# A nanobody against a Rho-binding antiterminator

The target, a Rho-binding antiterminator from Oscillospiraceae: MKTYTVNQTEICIEGITRTTYGLTGETVEISDISLDREKVEALAERCSRLEVSECHLYDIVEDSYGLPL

The starting nanobody: QVQLQESGGGLVQAGGSLRLSCAASGRTSSIRIMGWFRQAPGKEREFVAAIRWRSGRTKYVDSVKGRFTISRDNSKNTVYLEMNSLKPEDTAVYYCGAGRLFVDVLVSTDYVFYWGQGTQVTVSS

The predicted pose of the binder on its target:
């Protein structure tokens, strides 16, 4: 069973701090997916439910909305 | 961090063409998307065009579709905006912007993490 969870990163650029959200898998971690936590939580749930392979995760996140995201 | 340097602005007559360049330097591996915004006097900065760095997928504001083309050169960490059939309403300061987010596009300035200093484009009638 593939399980993905949400990770969180704070990025400070020129005095402006933004919290970004990403995905953590078993061996892969992707940061900076979105500023919207709920959007990334939904992505994590869908990727876990559909058992998305870690080797395809970057493609799904970057250019493919291959499943409704 | 990341520095963006625009070039290629200038004065051109209506119907003319210009090519803008934006070179990125520094920690460019964090960049996922680059694009162009413009700001006319008294107006808010508006989205013009963006290109995803890895895939090359593009997005344009409707008013420039068919006239402007965004492209990238990965080996030079540079994006280009080819502007054809220019109109006086295209007159603005053009800003290069770069984002780090995978999912969101550069339609809103909220998603821009790095800005250039801008280059003036003036289209005379």
């Amino acid at each position: 069973m593939k399980t993905y969870t949400v990770n969180q990163t704070e990025i400070c650029i020129e005095g402006i701090t933004r919290t970004t959200y990403g995905l953590t898998g078993e061996t892969v971690e992707i940061s900076d997916i979105s500023l919207d936590r709920e959007k990334v939580e939904a992505l994590a749930e869908r990727c876990s439910r559909l058992e998305v392979s870690e080797c395809h995760l970057y493609d799904i996140v970057e250019d493919s909305y291959g499943l409704p995201l | 961090q990341v520095q963006l340097q625009e070039s290629g602005g200038g004065l051109v007559q209506a119907g003319g063409s210009l090519r803008l360049s934006c070179a990125a330097s520094g920690r460019t591996s964090s960049i996922r998307i680059m694009g162009w915004f413009r700001q006319a006097p008294g107006k808010e900065r508006e989205f013009v065009a963006a290109i995803r760095w890895r895939s090359g997928r593009t997005k344009y504001v409707d008013s420039v579709k068919g006239r402007f083309t965004i492209s990238r050169d990965n080996s030079k960490n540079t994006v280009y905006l080819e502007m054809n059939s220019l109109k006086p309403e295209d007159t603005a300061v053009y800003y290069c912007g770069a984002g780090r987010l995978f999912v969101d596009v550069l339609v809103s300035t909220d998603y821009v993490f790095y800005w250039g200093q801008g280059t003036q484009v003036t289209v005379s009638s």

The site spanned the target's strand residues Ile11, Ile13, Arg18 and Thr20, its loop from Ile30 to Leu35, and a helix carrying Asp59, Val61 and Glu62. The nanobody's CDR3 made most of the contacts, with CDR2 beside the helix. Residues are numbered sequentially, not by an antibody scheme.

All structures and binding effects here came from building and evaluating computer models, not from measurement. Each round was compared with the baseline, the best design up to that point.

## CDR3 and its CDR2 neighbours

Round 1 introduced Arg100Lys/Phe102Tyr in CDR3, and predicted affinity fell. Arg100 had packed against target Ile11 and formed a salt bridge with Asp32, while Phe102 lay against target Ile30, Ile33, Val61 and Glu62. The variant could not be placed reliably. Lysine's shorter reach or tyrosine's added hydroxyl may have been responsible.

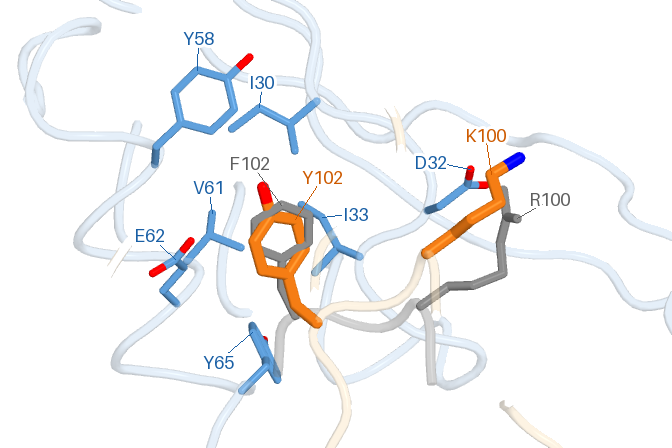
Arg100Lys/Phe102Tyr near target Asp32, Ile33 and Val61, with old side chains gray, new ones orange and target residues blue. Here and below, any dashes link polar atoms that lie close in one sampled model; the discussion ignores those that don't recur across predictions.

With Arg52Ile/Phe113Val in round 2, predicted affinity decreased. Arg52 in CDR2 had only grazed target Glu62, whereas Phe113 in CDR3 covered target Ile11, Ile13, Arg18 and Thr20. The new binding mode was uncertain, but valine was plausibly too small for that surface.

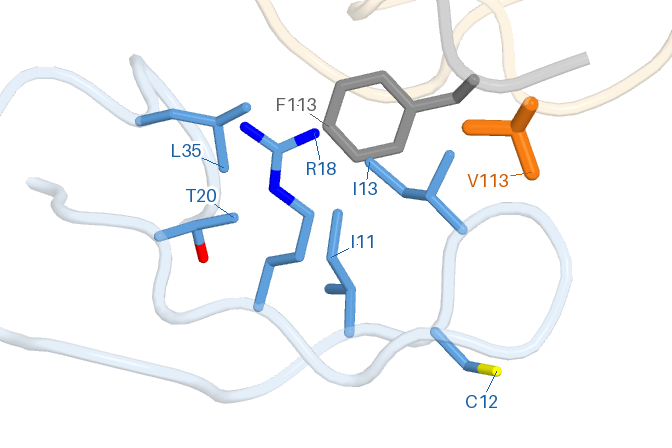
Phe113Val beside target Ile11, Ile13, Arg18 and Thr20.

Round 3 tried Arg100Thr/Asp104Glu in CDR3, and predicted affinity fell sharply. Threonine could not replace the salt bridge to target Asp32, and glutamate lengthened a side chain at the fringe of target Ser34, Leu35 and Lys39. No dependable model of the complex emerged.

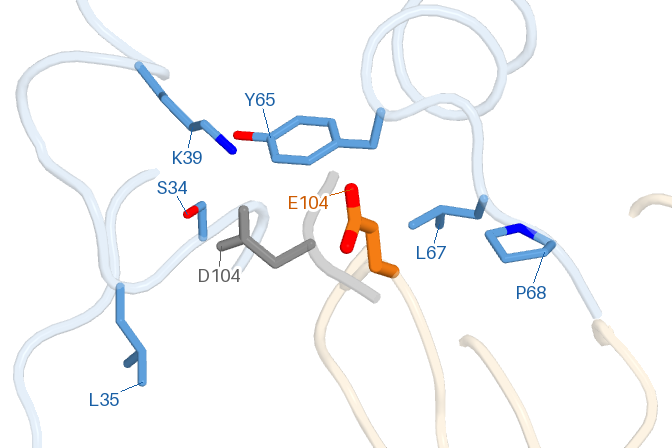
Asp104Glu near target Ser34, Leu35 and Lys39.

Arg52Ile/Ser55Asp, both in CDR2, left predicted affinity essentially unchanged in round 4. Both original residues had merely brushed target Glu62. Ile52 now rested on target Tyr65, Asp55 found no lasting partner, and the binder's Asp104 engaged target Ser34 and Leu35. The pair was not kept, but its tolerance pointed to Phe113Val as the likelier cause in round 2.

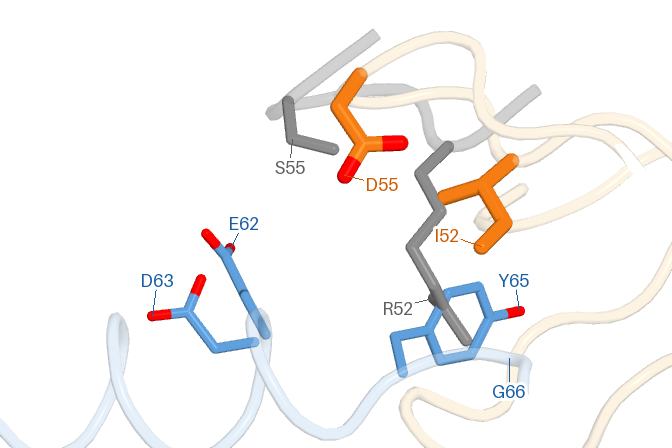
Arg52Ile/Ser55Asp near target Glu62 and Tyr65.

## The hydrophobic side chains of CDR3

Round 5 combined Phe102Asn/Phe113Ala, and predicted affinity dropped steeply. One ring had packed between the target's loop and helix, the other on its strands. Small or polar replacements presumably buried much less nonpolar surface, although the variant's position was unresolved.

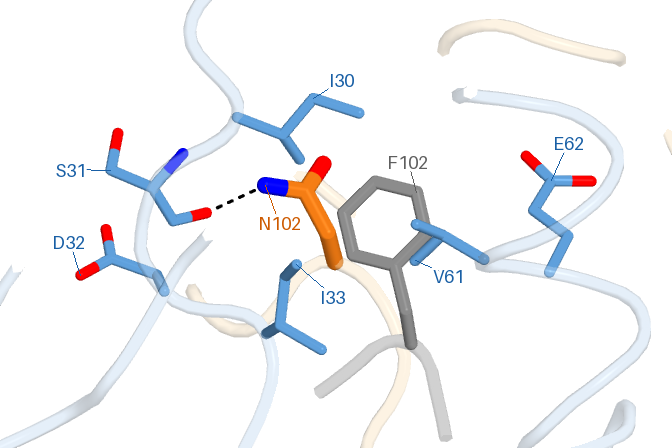
Phe102Asn among target Ile30, Ile33, Val61 and Glu62.

Ser55Asp/Phe113Ala followed in round 6, with a large decrease in predicted affinity. Again the complex could not be modelled with confidence. Because Ser55Asp had been tolerated in round 4, the likelier cause was removing the ring from target Ile11 and Ile13.

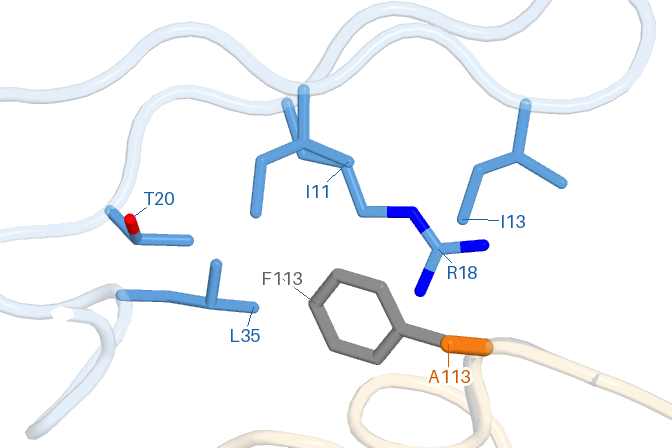
Phe113Ala, laid onto the earlier design's pose, near target Ile11, Ile13 and Thr20.

In round 7, Leu101Ile/Tyr114His lowered predicted affinity. Leu101 had nestled against target Thr20 and the stretch from Asp32 to Leu35, and Tyr114 against target Ile13. Isoleucine branches closer to the backbone and histidine is smaller and more polar, so either could have spoiled the fit. The new contacts were uncertain.

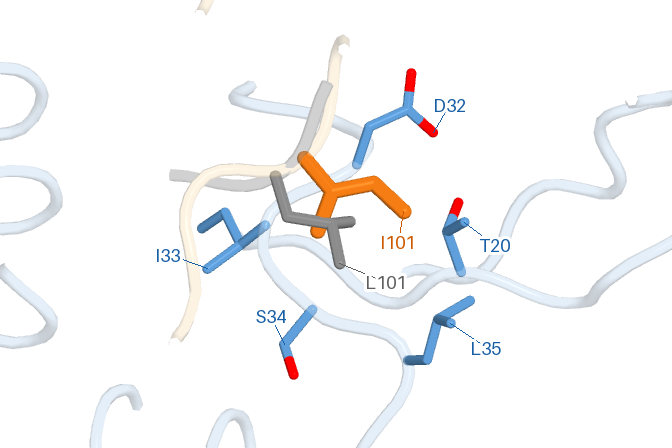
Leu101Ile against target Thr20, Ile33 and Leu35.

Round 8 brought Asp110Trp/Tyr114Leu, and predicted affinity decreased. Asp110 had hydrogen-bonded to target Arg18 through its backbone, which tryptophan could in principle also do. Added bulk or the loss of the ring on target Ile13 may have mattered, but without a trustworthy structure the cause stayed open.

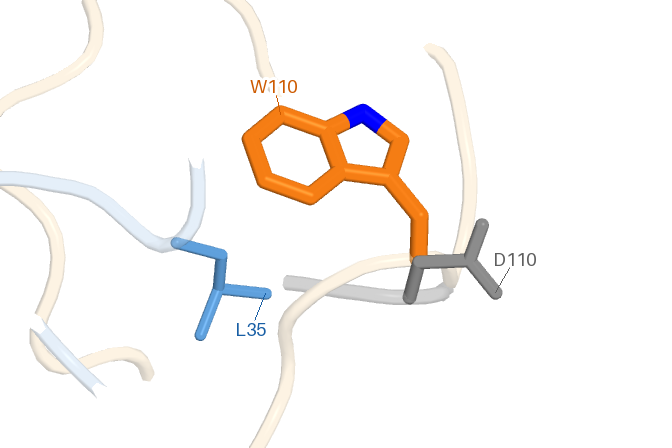
Asp110Trp, laid onto the earlier design's pose, near target Leu35.

After Arg57His/Leu101Asn in round 9, predicted affinity fell a long way. Arg57 in CDR2 had only skimmed target Asp63 and Tyr65, so suspicion rested on the polar amide replacing leucine beside target Ile33 and Leu35. This variant also lacked a reliable placement.

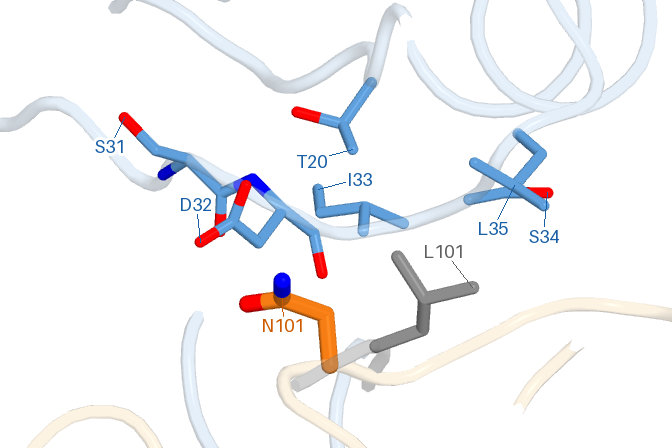
Leu101Asn, laid onto the earlier design's pose, near target Thr20, Ile33 and Leu35.

## The helical face

Round 10 introduced Arg57Lys/Phe102Leu, and predicted affinity rose sharply. Lys57 formed a salt bridge with target Asp63. Leu102 kept the backbone hydrogen bonds to target Asp32 and Ile33 and the packing on Ile33, Val61 and Glu62, while exchanging Ile30 for Tyr58. The binder's Val103 also reached target Val61, although its Arg54 lost target Glu62. A compact aliphatic side chain may have let CDR3 settle closer to the helix, but neither substitution was tested alone. This design became the baseline.

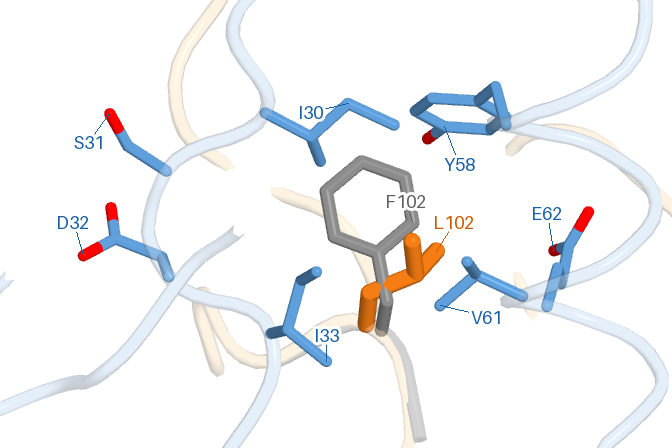
Phe102Leu among target Ile33, Tyr58, Val61 and Glu62.

With Lys59Trp/Val103Ile in round 11, predicted affinity increased. Binder position 59, in CDR2, moved from target Pro68 onto Tyr65, an aromatic partner for tryptophan. Ile103 retained valine's backbone bond to target Ile33 and its packing on Ile33, Ser34, Val61 and Tyr65, perhaps filling that space better. The binder's Arg54 regained its salt bridge to target Glu62, while Lys57 lost its own, suggesting that the latter was dispensable. Both substitutions joined the baseline.

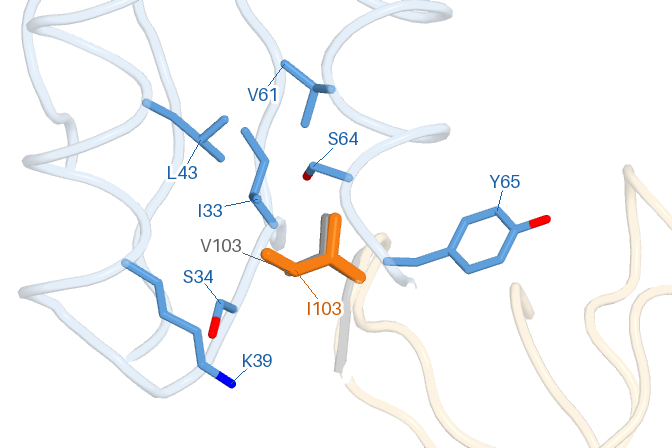
Val103Ile beside target Ile33, Ser34, Val61 and Tyr65.

## CDR3 along the target's loop and strands

Round 12 tested Leu101Tyr/Asp104Glu, and predicted affinity decreased greatly. Tyr101 still touched target Thr20, Ser34 and Leu35, but no longer Asp32 or Ile33. Glu104 held on to target Ser34, yet lost aspartate's hydrogen bond to the Leu35 backbone and its salt bridge with Lys39. Both replacements seemed too long for these close quarters.

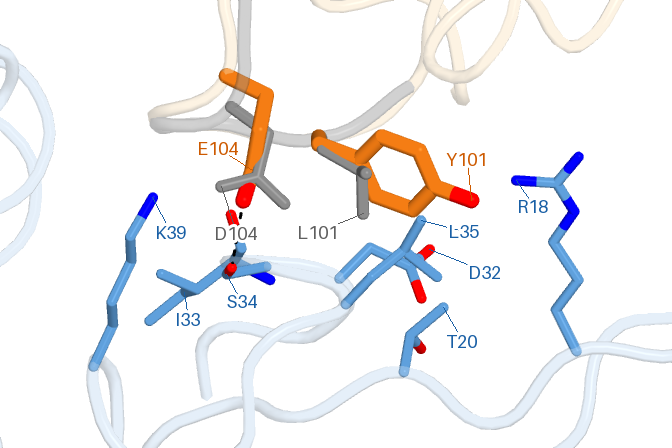
Leu101Tyr/Asp104Glu near target Thr20, Ser34, Leu35 and Lys39.

Arg100Tyr/Val112Glu, in round 13, sent predicted affinity far down. Tyr100 packed on target Ile11 and Ile13 but gave up the salt bridge to Asp32. Glu112 paired with target Arg18 and touched Leu35, while the backbone bonds from binder positions 110 and 112 to that arginine disappeared. The new ion pair apparently could not repay these losses.

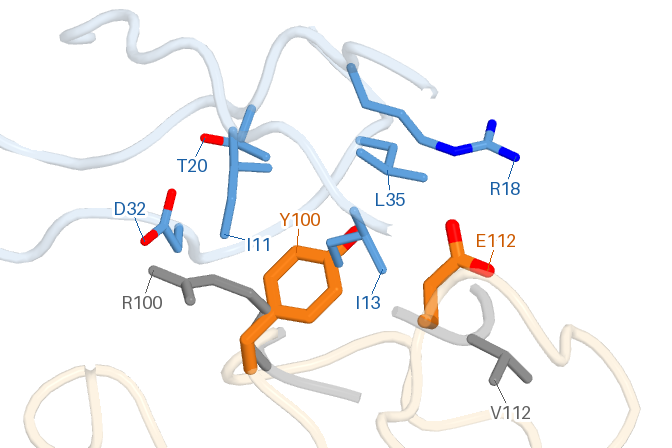
Arg100Tyr/Val112Glu near target Ile11, Arg18, Asp32 and Leu35.

For Leu102Phe/Phe113Glu in round 14, the fall in predicted affinity was large. The restored Phe102 packed on leucine's partners but lost the backbone bond to target Asp32. Glu113 kept only target Ile13, and the nanobody shifted, drawing its Leu101 off target Thr20 and Ile33. A carboxylate probably suited the nonpolar strand surface poorly, though both substitutions may have contributed.

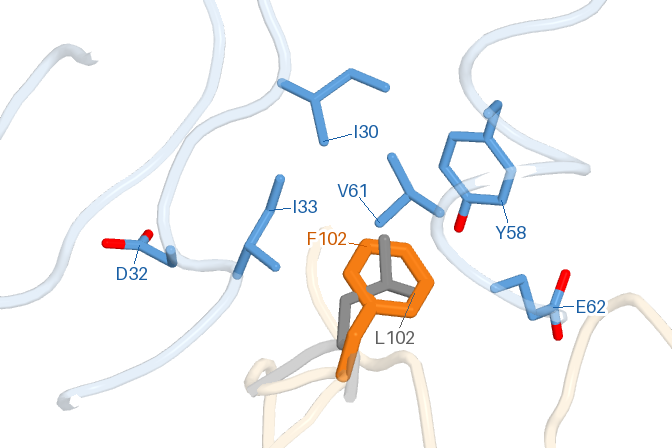
Leu102Phe among target Ile33, Tyr58, Val61 and Glu62.

## The edges of the interface

Round 15 tried Lys57Ile/Val105Tyr, and predicted affinity fell. Lys57 had lacked a steady partner, and Val105 in CDR3 had scarcely reached target Tyr65 and Leu69. Ile57 now touched target Leu67, while Tyr105 lay along target Gly66 to Pro68 and hydrogen-bonded to the Gly66 backbone. These added contacts did not explain the decrease.

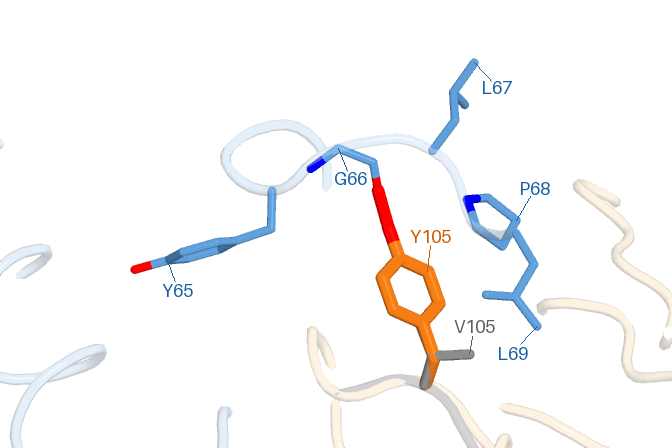
Val105Tyr beside target Gly66, Leu67 and Pro68.

In round 16, Ser55Val/Arg100Glu decreased predicted affinity. Val55 remained marginal, near target Glu62 and Tyr65. Glu100 put a negative charge beside target Asp32 where arginine had made a salt bridge, making repulsion the likely explanation.

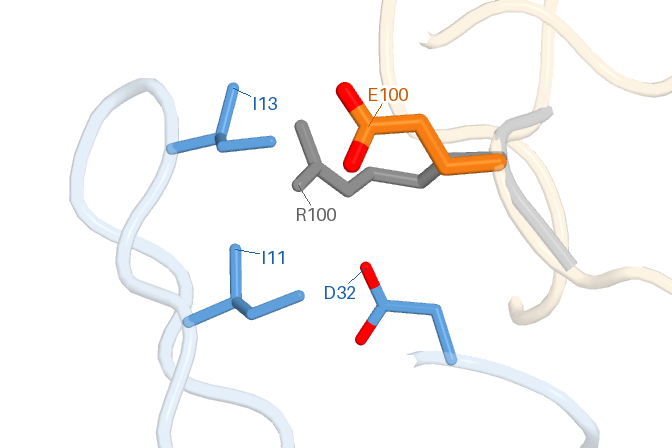
Arg100Glu near target Ile11, Ile13 and Asp32.

## What the target wants

The best design came from round 11 and carried Arg57Lys/Lys59Trp/Phe102Leu/Val103Ile, with predicted affinity far above that of the start.

Its sequence: QVQLQESGGGLVQAGGSLRLSCAASGRTSSIRIMGWFRQAPGKEREFVAAIRWRSGKTWYVDSVKGRFTISRDNSKNTVYLEMNSLKPEDTAVYYCGAGRLLIDVLVSTDYVFYWGQGTQVTVSS

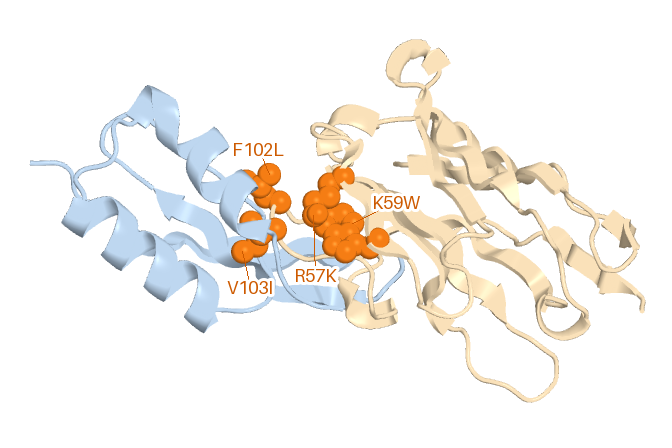
The final complex, with the target pale blue, the binder pale orange and side chains that differ from the start as orange spheres.

The predictions favor a CDR3 that hydrogen-bonds through its backbone to target Asp32, Ile33 and Arg18 and packs hydrophobic side chains around those bonds. In the binder, that means leucine at 101 against the target's loop, leucine at 102 and isoleucine at 103 between loop and helix, and phenylalanine at 113 and tyrosine at 114 over the strands. Trp59 adds packing on target Tyr65.

Among charged residues, they favor the binder's Arg100 opposite target Asp32, its short Asp104 opposite target Lys39, and its Arg54 opposite target Asp59 and Glu62. Binder positions 52 and 55 appear more permissive.

The predictions argue against replacing Arg100, putting small or charged residues at 113, or placing polar or aromatic ones at 101 and 102. Because substitutions came in pairs, these preferences remain inferences. Extra contacts at the rim did not by themselves raise predicted affinity.